# Reviewing nanobody substitutions against a bacterial nitroreductase domain-containing protein

Target, a bacterial nitroreductase domain-containing protein: MNVSDAIRLKRAIRQFKDIPLPDDVVAAILNAGRRAQSSKNTQPWHFIAIRDKVVLQSLAECGPWAGHLVGAALGVALVSEDPSQRFQILFDLGQAAAYMQLAAWELGVGTCPATIYEPDRARQVLGFPPELQLRFALSFGYPLEEDRLTTPPMKGGRRTFDEVVHWDKW

Starting nanobody, numbered sequentially along the chain: QVQLQESGGGLVQAGGSLRLSCAASGSISGIIAMGWYRQAPGKEREFVAAISNSGRTFYADSVKGRFTISRDNAKNTVYLQMNSLKPEDTAVYYCAVALLSSDEDLYWGQGTQVTVSS

Backbone model:
């Protein structure tokens, strides 16, 4: 699958097969995130890679919309310095997350972001230091419905090019 | 496919109470969570409260201690008890549901108006 196809086809996948991801697949996904660009090459991310089902279940309890982590083969928590200190941290984390998700899609792995509403509880679950923060995680797994990797989205879509692109000025 | 039926909005004086409800029906297998957002005129839609499938509750800081979310799993219905209402709570309140099987992040209700007079 080339980059253009992955960008066109990639969608949130929340239902996964109960099949572990091979170690080389996990490494490829994590390495894609590690290669992301960042402001001043600061690379503000730390990735906590989670395969333990009990830990995934506990992390899923840290946000109301994070329940898809329970069924995932892999969770990845994107830990950094508190983004409130420097807005570009969120931008950099978004690039790492996008790289991981596209690399997963190329490998036949579905994925979905999860927002962490209770970061102090997540710290208790994952053990990251008090000076660091967690706002987002990703779920990964082989899709329960395999055709969702290659079928264009039926709903949601995207606004048209002319609606979102503004030349030179607003 | 997914239907959300909201009720319980209305006009109330400051310090008063209202109870919102939202029943989900249709293609609703695999509920992750149900909750409420609100939107005041000229403002962005903001999170109010949610309850996960496991029963864990989440609240925005602005409503903690005043609002209580609960659910009836048998009826796929979420409730928001709103006490000690303030004029700044005036908004359209939207029911929100997340499903494992959905292409959408959240399904939204049509909204119910809550107006808190001084």
């Amino acid at each position: 699958m080339n980059v253009s196809d992955a960008i066109r086809l990639k969608r949130a996948i929340r239902q996964f097969k109960d099949i572990p991801l091979p170690d080389d697949v996990v490494a490829a996904i994590l390495n894609a995130g590690r290669r992301a660009q960042s402001s001043k090459n600061t690379q503000p991310w730390h990735f906590i890679a989670i395969r333990d089902k009990v830990v995934l279940q506990s992390l899923a309890e840290c946000g109301p919309w994070a329940g898809h982590l329970v069924g995932a083969a892999l969770g990845v928590a994107l830990v950094s310095e508190d983004p409130s200190q420097r807005f570009q941290i969120l931008f950099d984390l978004g690039q790492a997350a996008a790289y991981m998700q596209l690399a997963a899609w190329e490998l036949g792995v579905g994925t979905c972001p999860a927002t962490i509403y209770e970061p102090d509880r997540a710290r208790q679950v994952l053990g990251f230091p008090p000076e660091l923060q967690l706002r987002f995680a990703l779920s990964f797994g082989y899709p329960l419905e395999e055709d969702r990797l290659t079928t264009p989205p039926m709903k949601g879509g995207r606004r048209t090019f002319d609606e979102v692109v503004h030349w030179d000025k607003w | 496919q997914v239907q959300l039926q909201e009720s319980g909005g209305g006009l109330v004086q400051a310090g008063g109470s209202l109870r919102l409800s939202c029943a989900a029906s249709g293609s609703i297998s695999g509920i992750i969570a149900m909750g409420w957002y609100r939107q005041a005129p000229g403002k962005e839609r903001e999170f109010v409260a949610a309850i996960s499938n496991s029963g864990r509750t989440f609240y925005a800081d602005s409503v903690k201690g005043r609002f209580t979310i609960s659910r009836d799993n048998a009826k796929n219905t979420v409730y928001l008890q709103m006490n000690s209402l303030k004029p700044e709570d005036t908004a359209v309140y939207y029911c929100a549901v997340a499903l494992l099987s959905s292409d959408e992040d959240l399904y939204w209700g049509q909204g119910t108006q809550v107006t808190v007079s001084s």

All structures were generated by models, and the effects on binding were computed from them rather than measured.

## R56H, F58Y and S102Q

In the binder's CDR2, R56 formed a salt bridge with target E118, hydrogen-bonded to the E61 backbone and lay close to the like-charged R121. Binder F58 packed against target C62, G63, P64 and E118, while S102 in CDR3 made a backbone hydrogen bond to target R14. What these substitutions did, basically, was reduce predicted binding by a wide margin.

H56 hydrogen-bonded to target E118 and R121, Y58 to the E61 backbone, and Q102 to R148. These bonds apparently could not make up for the salt bridge and other lost contacts, including binder I32 on target W65, though no single substitution could be blamed.

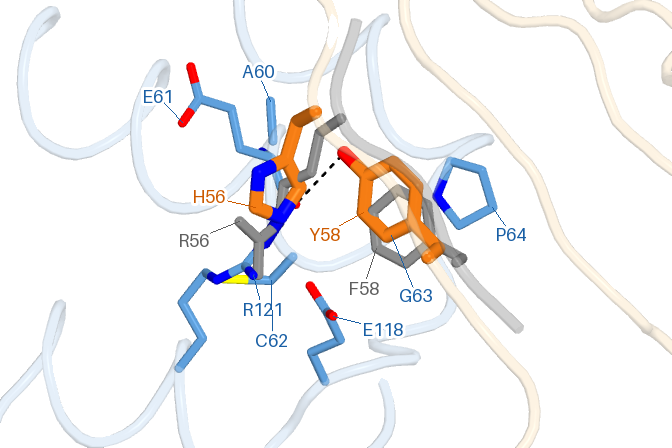
F58Y and R56H near target E61, P64, E118 and R121, with old side chains in gray, new ones in orange and target residues in blue. Each close-up shows one of several predicted models, with close polar atoms joined by dashes; a bond that most other predictions lack is treated as absent in the text.

## A33I and D103W

Binder A33, in CDR1, rested on the target's loop residues P64 and W65, and D103, in CDR3, formed a salt bridge with target R148. This pair probably left the nanobody binding far less tightly, according to the prediction.

The candidate could not be placed reliably on the target. Both substitutions added bulk, so crowding at either site was plausible.

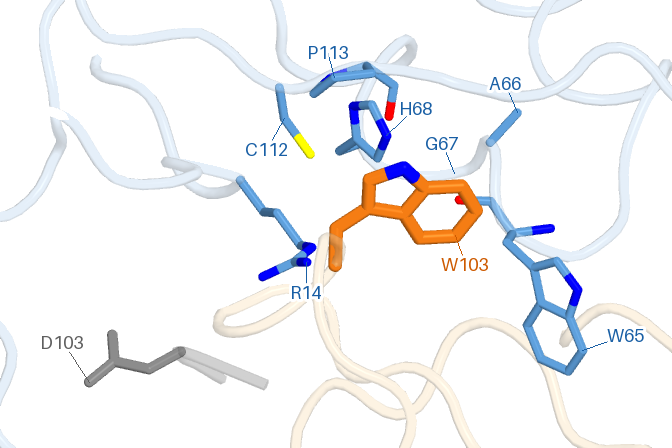
D103W, with the variant laid onto the earlier design's pose, near target R14, W65, H68 and P113.

## A33Y

This candidate changed only the binder alanine that sat against target P64 and W65. The predicted call on A33Y was a severe loss of binding.

Again, no trustworthy complex emerged. An aromatic ring probably had no room where a methyl group already reached the target loop.

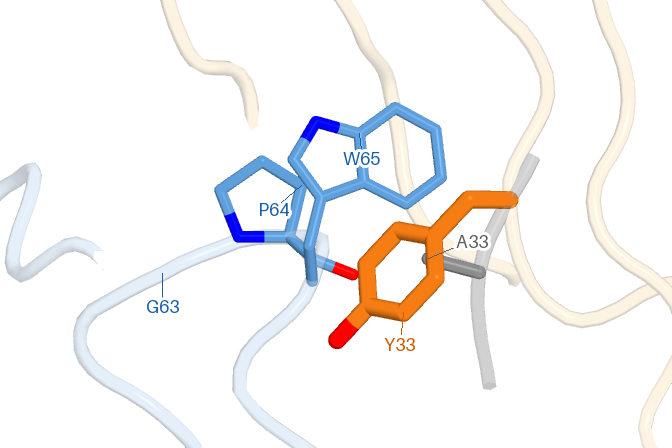
A33Y beside target G63, P64 and W65.

## R56S, A98P and S102V

Binder R56 paired with target E118, A98 in CDR3 packed on target W65, and the S102 backbone bonded to target R14. With all three changed, the modelled hold on the target was much looser.

S56 hydrogen-bonded to target E61 but offered no salt bridge, P98 still met W65, and V102 only grazed R14 and its surroundings. Binder I32 shifted from W65 to target G67, and A33 lost P64. Both far weaker candidates that replaced R56 also replaced S102, so their roles remained entangled.

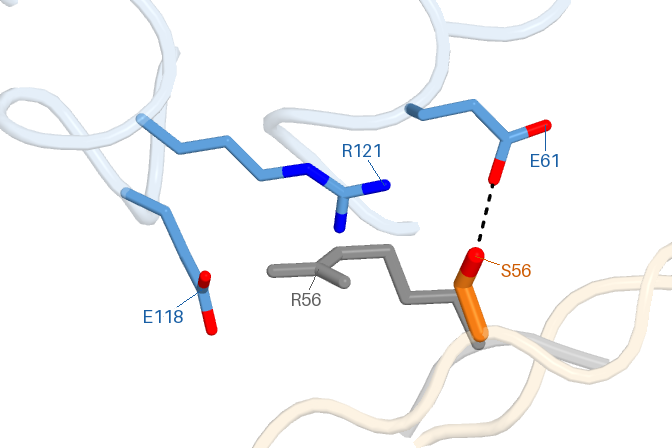
R56S near target E61, E118 and R121.

## F58L

The ring of binder F58 covered target C62 through P64, along with E118. F58L was expected to lower affinity sharply.

Modelling found no convincing pose. Leucine is also hydrophobic, so the result suggested that this surface needed the breadth and flatness of a ring.

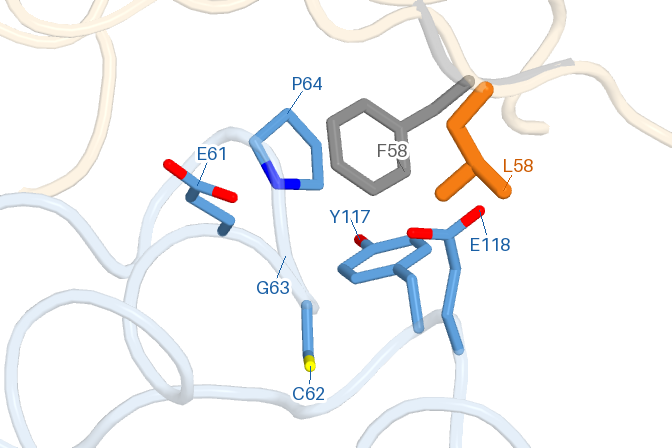
F58L near target C62, G63, P64, Y117 and E118.

## A98S and L106F

Binder A98 and L106, both in CDR3, packed against target W65. What the two substitutions did together was boost predicted binding.

S98 and F106 both kept that contact. Phenylalanine may have offered the tryptophan a broader, aromatic partner, but neither substitution was tested alone. This candidate became the best design so far.

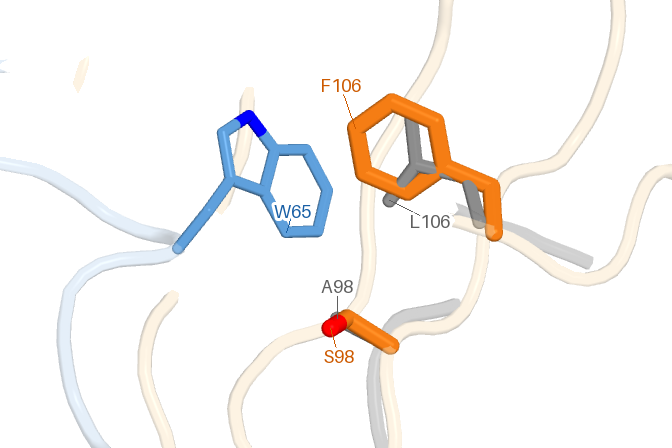
A98S and L106F around target W65.

## S52T and D103I

Binder S52, in CDR2, only brushed target E61 and P64, while D103 held its salt bridge to target R148. The prediction was that this pair probably left the nanobody binding about as tightly as the best design so far.

T52 packed on target P64, I103 packed on R148 and P153, and binder F58 gained contact with target Y117. The added packing may have offset the missing charge pair. Neither substitution was kept.

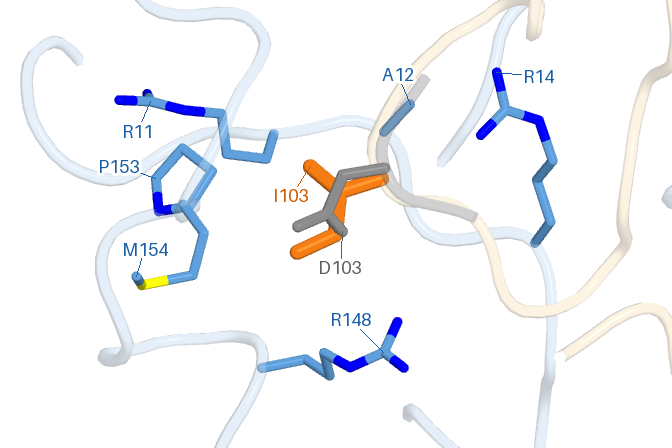
D103I near target R14, R148 and P153.

## S52G

This candidate removed the binder serine side chain that lightly touched target E61 and P64. The computed verdict was reduced binding.

G52 made no lasting contact with the target. Since threonine had appeared tolerable, a small side chain here may have filled space or steadied CDR2, which glycine would leave more flexible. The serine stayed.

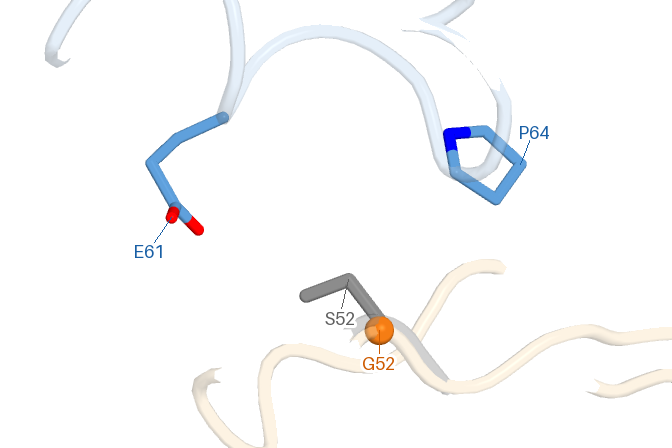
S52G near target E61 and P64.

## I28L, I31L and E104L

Binder I28 and I31, in CDR1, had no persistent target contacts. E104, in CDR3, packed on target K155 and bonded through its backbone to target R14. With leucine at all three positions, the predicted hold was tighter.

L28 and L31 likewise made no stable contact, and L104 kept the backbone bond but lost the K155 packing in this model. The contacts did not explain the gain. All three substitutions were carried forward.

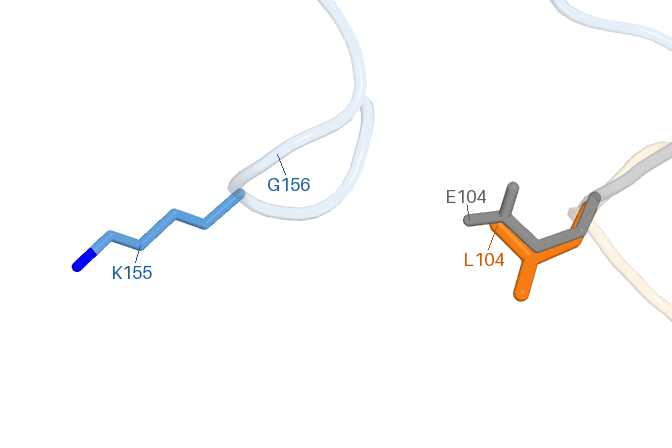
E104L beside target K155 and G156.

## L100F and S101T

In CDR3, binder L100 packed on target R14, Q15 and H68, and S101 made a backbone hydrogen bond to target R148. The pair was expected to lower affinity relative to the best design so far.

F100 kept the leucine's partners and also reached target G67, and binder Y37 gained a hydrogen bond to target Y117. T101, however, lost the R148 bond and merely skimmed Q15. Either larger side chain could have nudged the loop out of place, and both were dropped.

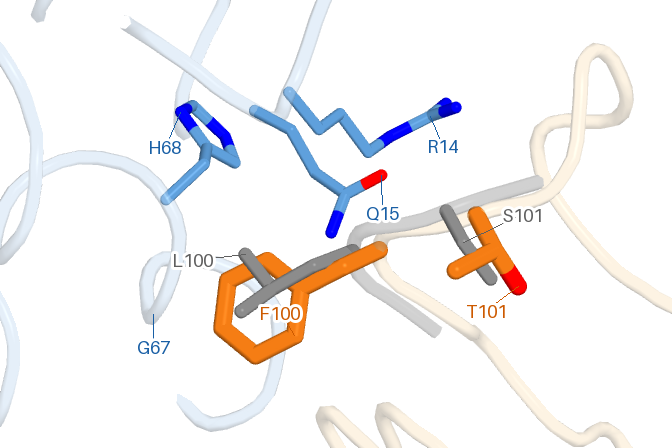
L100F and S101T near target R14, Q15, G67 and H68.

## I32A, D103N and L104K

Binder I32 lay on target W65, D103 paired with target R148, and the L104 backbone bonded to target R14. What these substitutions did, basically, was leave predicted binding as it was.

A32 lost its target contact and N103 made only glancing ones, while K104 preserved the backbone bond. Elsewhere, binder A33 and R56 lost packing on target P64 and E61, respectively, as binder S52 gained packing on P64 and Y37 bonded to target Y117. Gains and losses may have cancelled, and the candidate was not adopted.

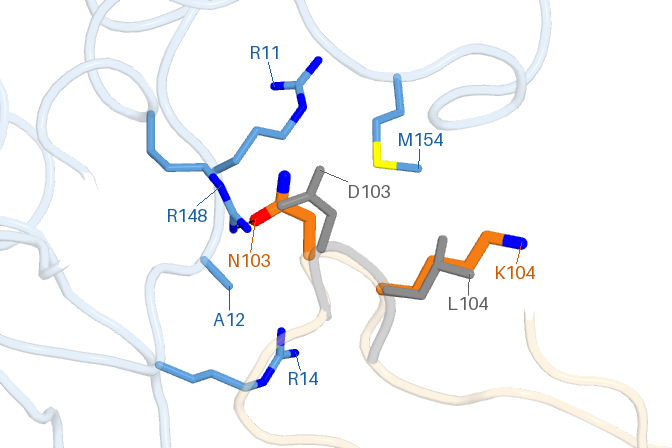
D103N and L104K near target R11, R14, R148 and M154.

## D103N and F106N

Binder D103 supplied the salt bridge to target R148, and F106 packed on target W65. In the model, replacing both with asparagine probably left the nanobody binding less tightly.

N103 still hydrogen-bonded to R148, but N106 hardly reached W65. Because D103N had appeared in a neutral candidate, the loss of hydrophobic cover on W65 was the likelier cause. The best design so far was unchanged.

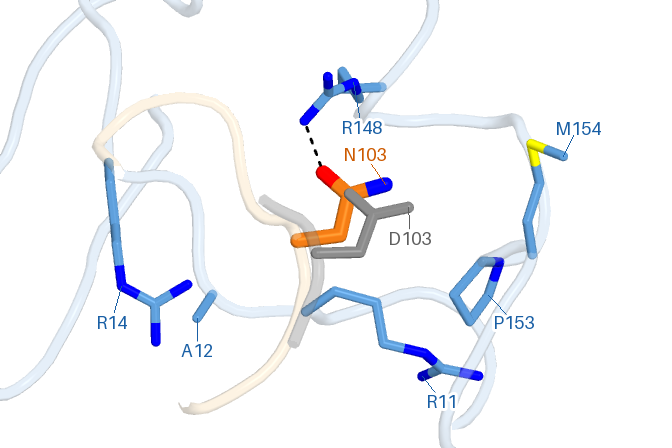
D103N near target R11, R14 and R148.

## A33G

The methyl group of binder A33 packed on target P64 and W65. The predicted call on removing it was enhanced binding.

G33 touched those residues only lightly. Given the results with isoleucine and tyrosine, even alanine may have slightly crowded the target loop, and glycine perhaps let it settle against the surrounding binder residues. A33G joined the best design so far.

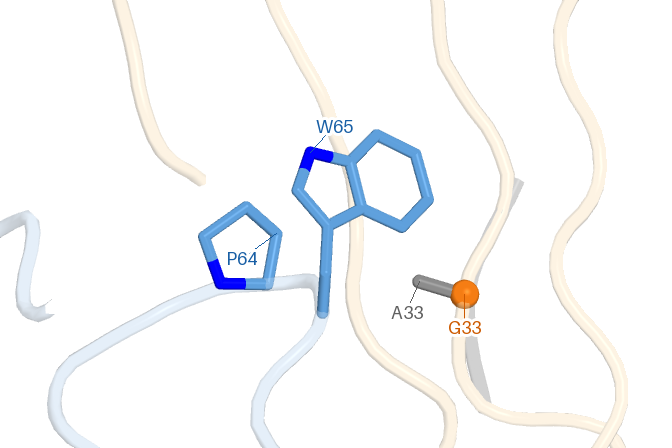
A33G beside target P64 and W65.

## G33N

Binder G33 made only faint contact with target P64 and W65. With asparagine in its place, the computed hold was far looser.

No dependable pose was found. A modest polar side chain had fared like the bulky ones, which pointed to lack of space as the problem. Glycine was retained.

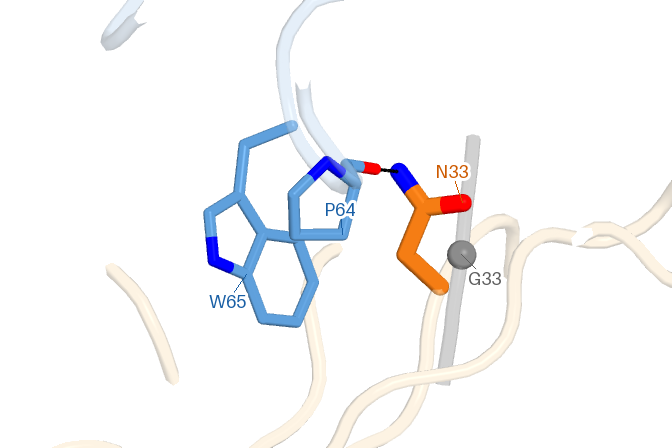
G33N beside target P64 and W65.

## L104F

In the current model, binder L104 packed on target K155 and bonded through its backbone to target R14. L104F was expected to leave affinity essentially intact.

F104 made the same contacts. The backbone bond had survived with glutamate, leucine, lysine and phenylalanine, suggesting that this position contributed largely through its main chain. Leucine stayed.

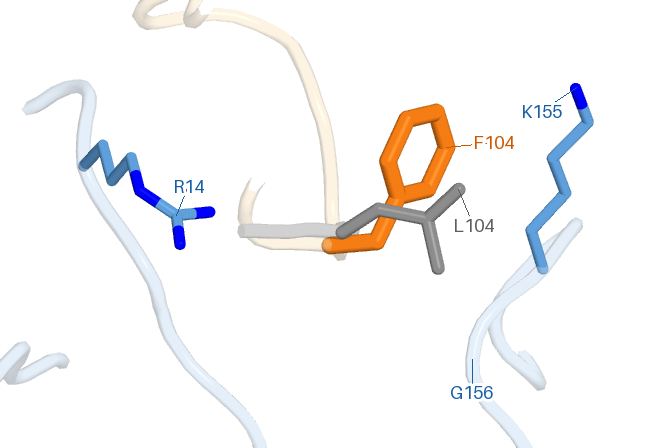
L104F near target R14, K155 and G156.

## The resulting design

The best design overall carried I28L, I31L, A33G, A98S, E104L and L106F. It was predicted to bind far better than the starting nanobody, with a confidently modelled interface.

Final sequence: QVQLQESGGGLVQAGGSLRLSCAASGSLSGLIGMGWYRQAPGKEREFVAAISNSGRTFYADSVKGRFTISRDNAKNTVYLQMNSLKPEDTAVYYCAVSLLSSDLDFYWGQGTQVTVSS

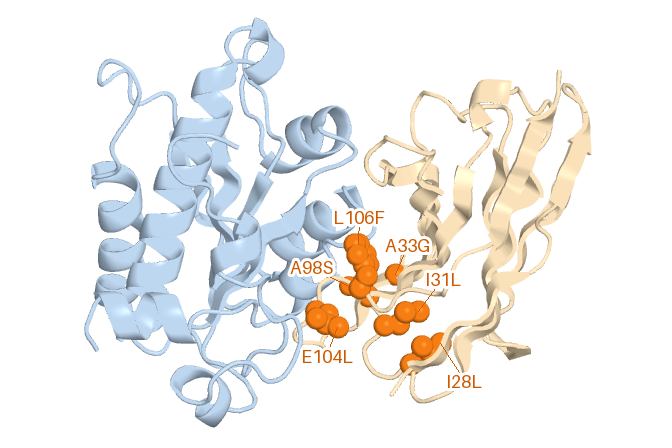
The whole final complex, with the target in pale blue, the binder in pale orange and the side chains that differ from the start as orange spheres.

## What this target wants from a binder

The predictions favored a close, largely hydrophobic fit around the target's P64–W65 loop. Binder I32, Y37, A50, S98 and F106 surrounded W65, with Y37 also hydrogen-bonding to it, while F47 and F58 packed on target Y117. The clearest preferences were glycine at binder position 33 and phenylalanine at 58. A large hydrophobic residue at 106 and a small side chain at 52 also appeared useful.

Around that core, the favored design matched the target's charges. Binder R56 paired with target E118, and S54 bonded to E61. In CDR3, D105 paired with target R14 and D103 with R11 and R148, while the backbones of 102 and 104 bonded to R14 and L100 packed alongside. Positions 103 and 104 seemed fairly tolerant, and I32 could be shortened in one neutral combination.

The predictions argued against anything larger than alanine at binder position 33, leucine at 58 and glycine at 52. Replacing R56 and S102, enlarging 100 and 101, and placing a small polar residue at 106 also looked unfavorable, although those substitutions were only tested in combinations.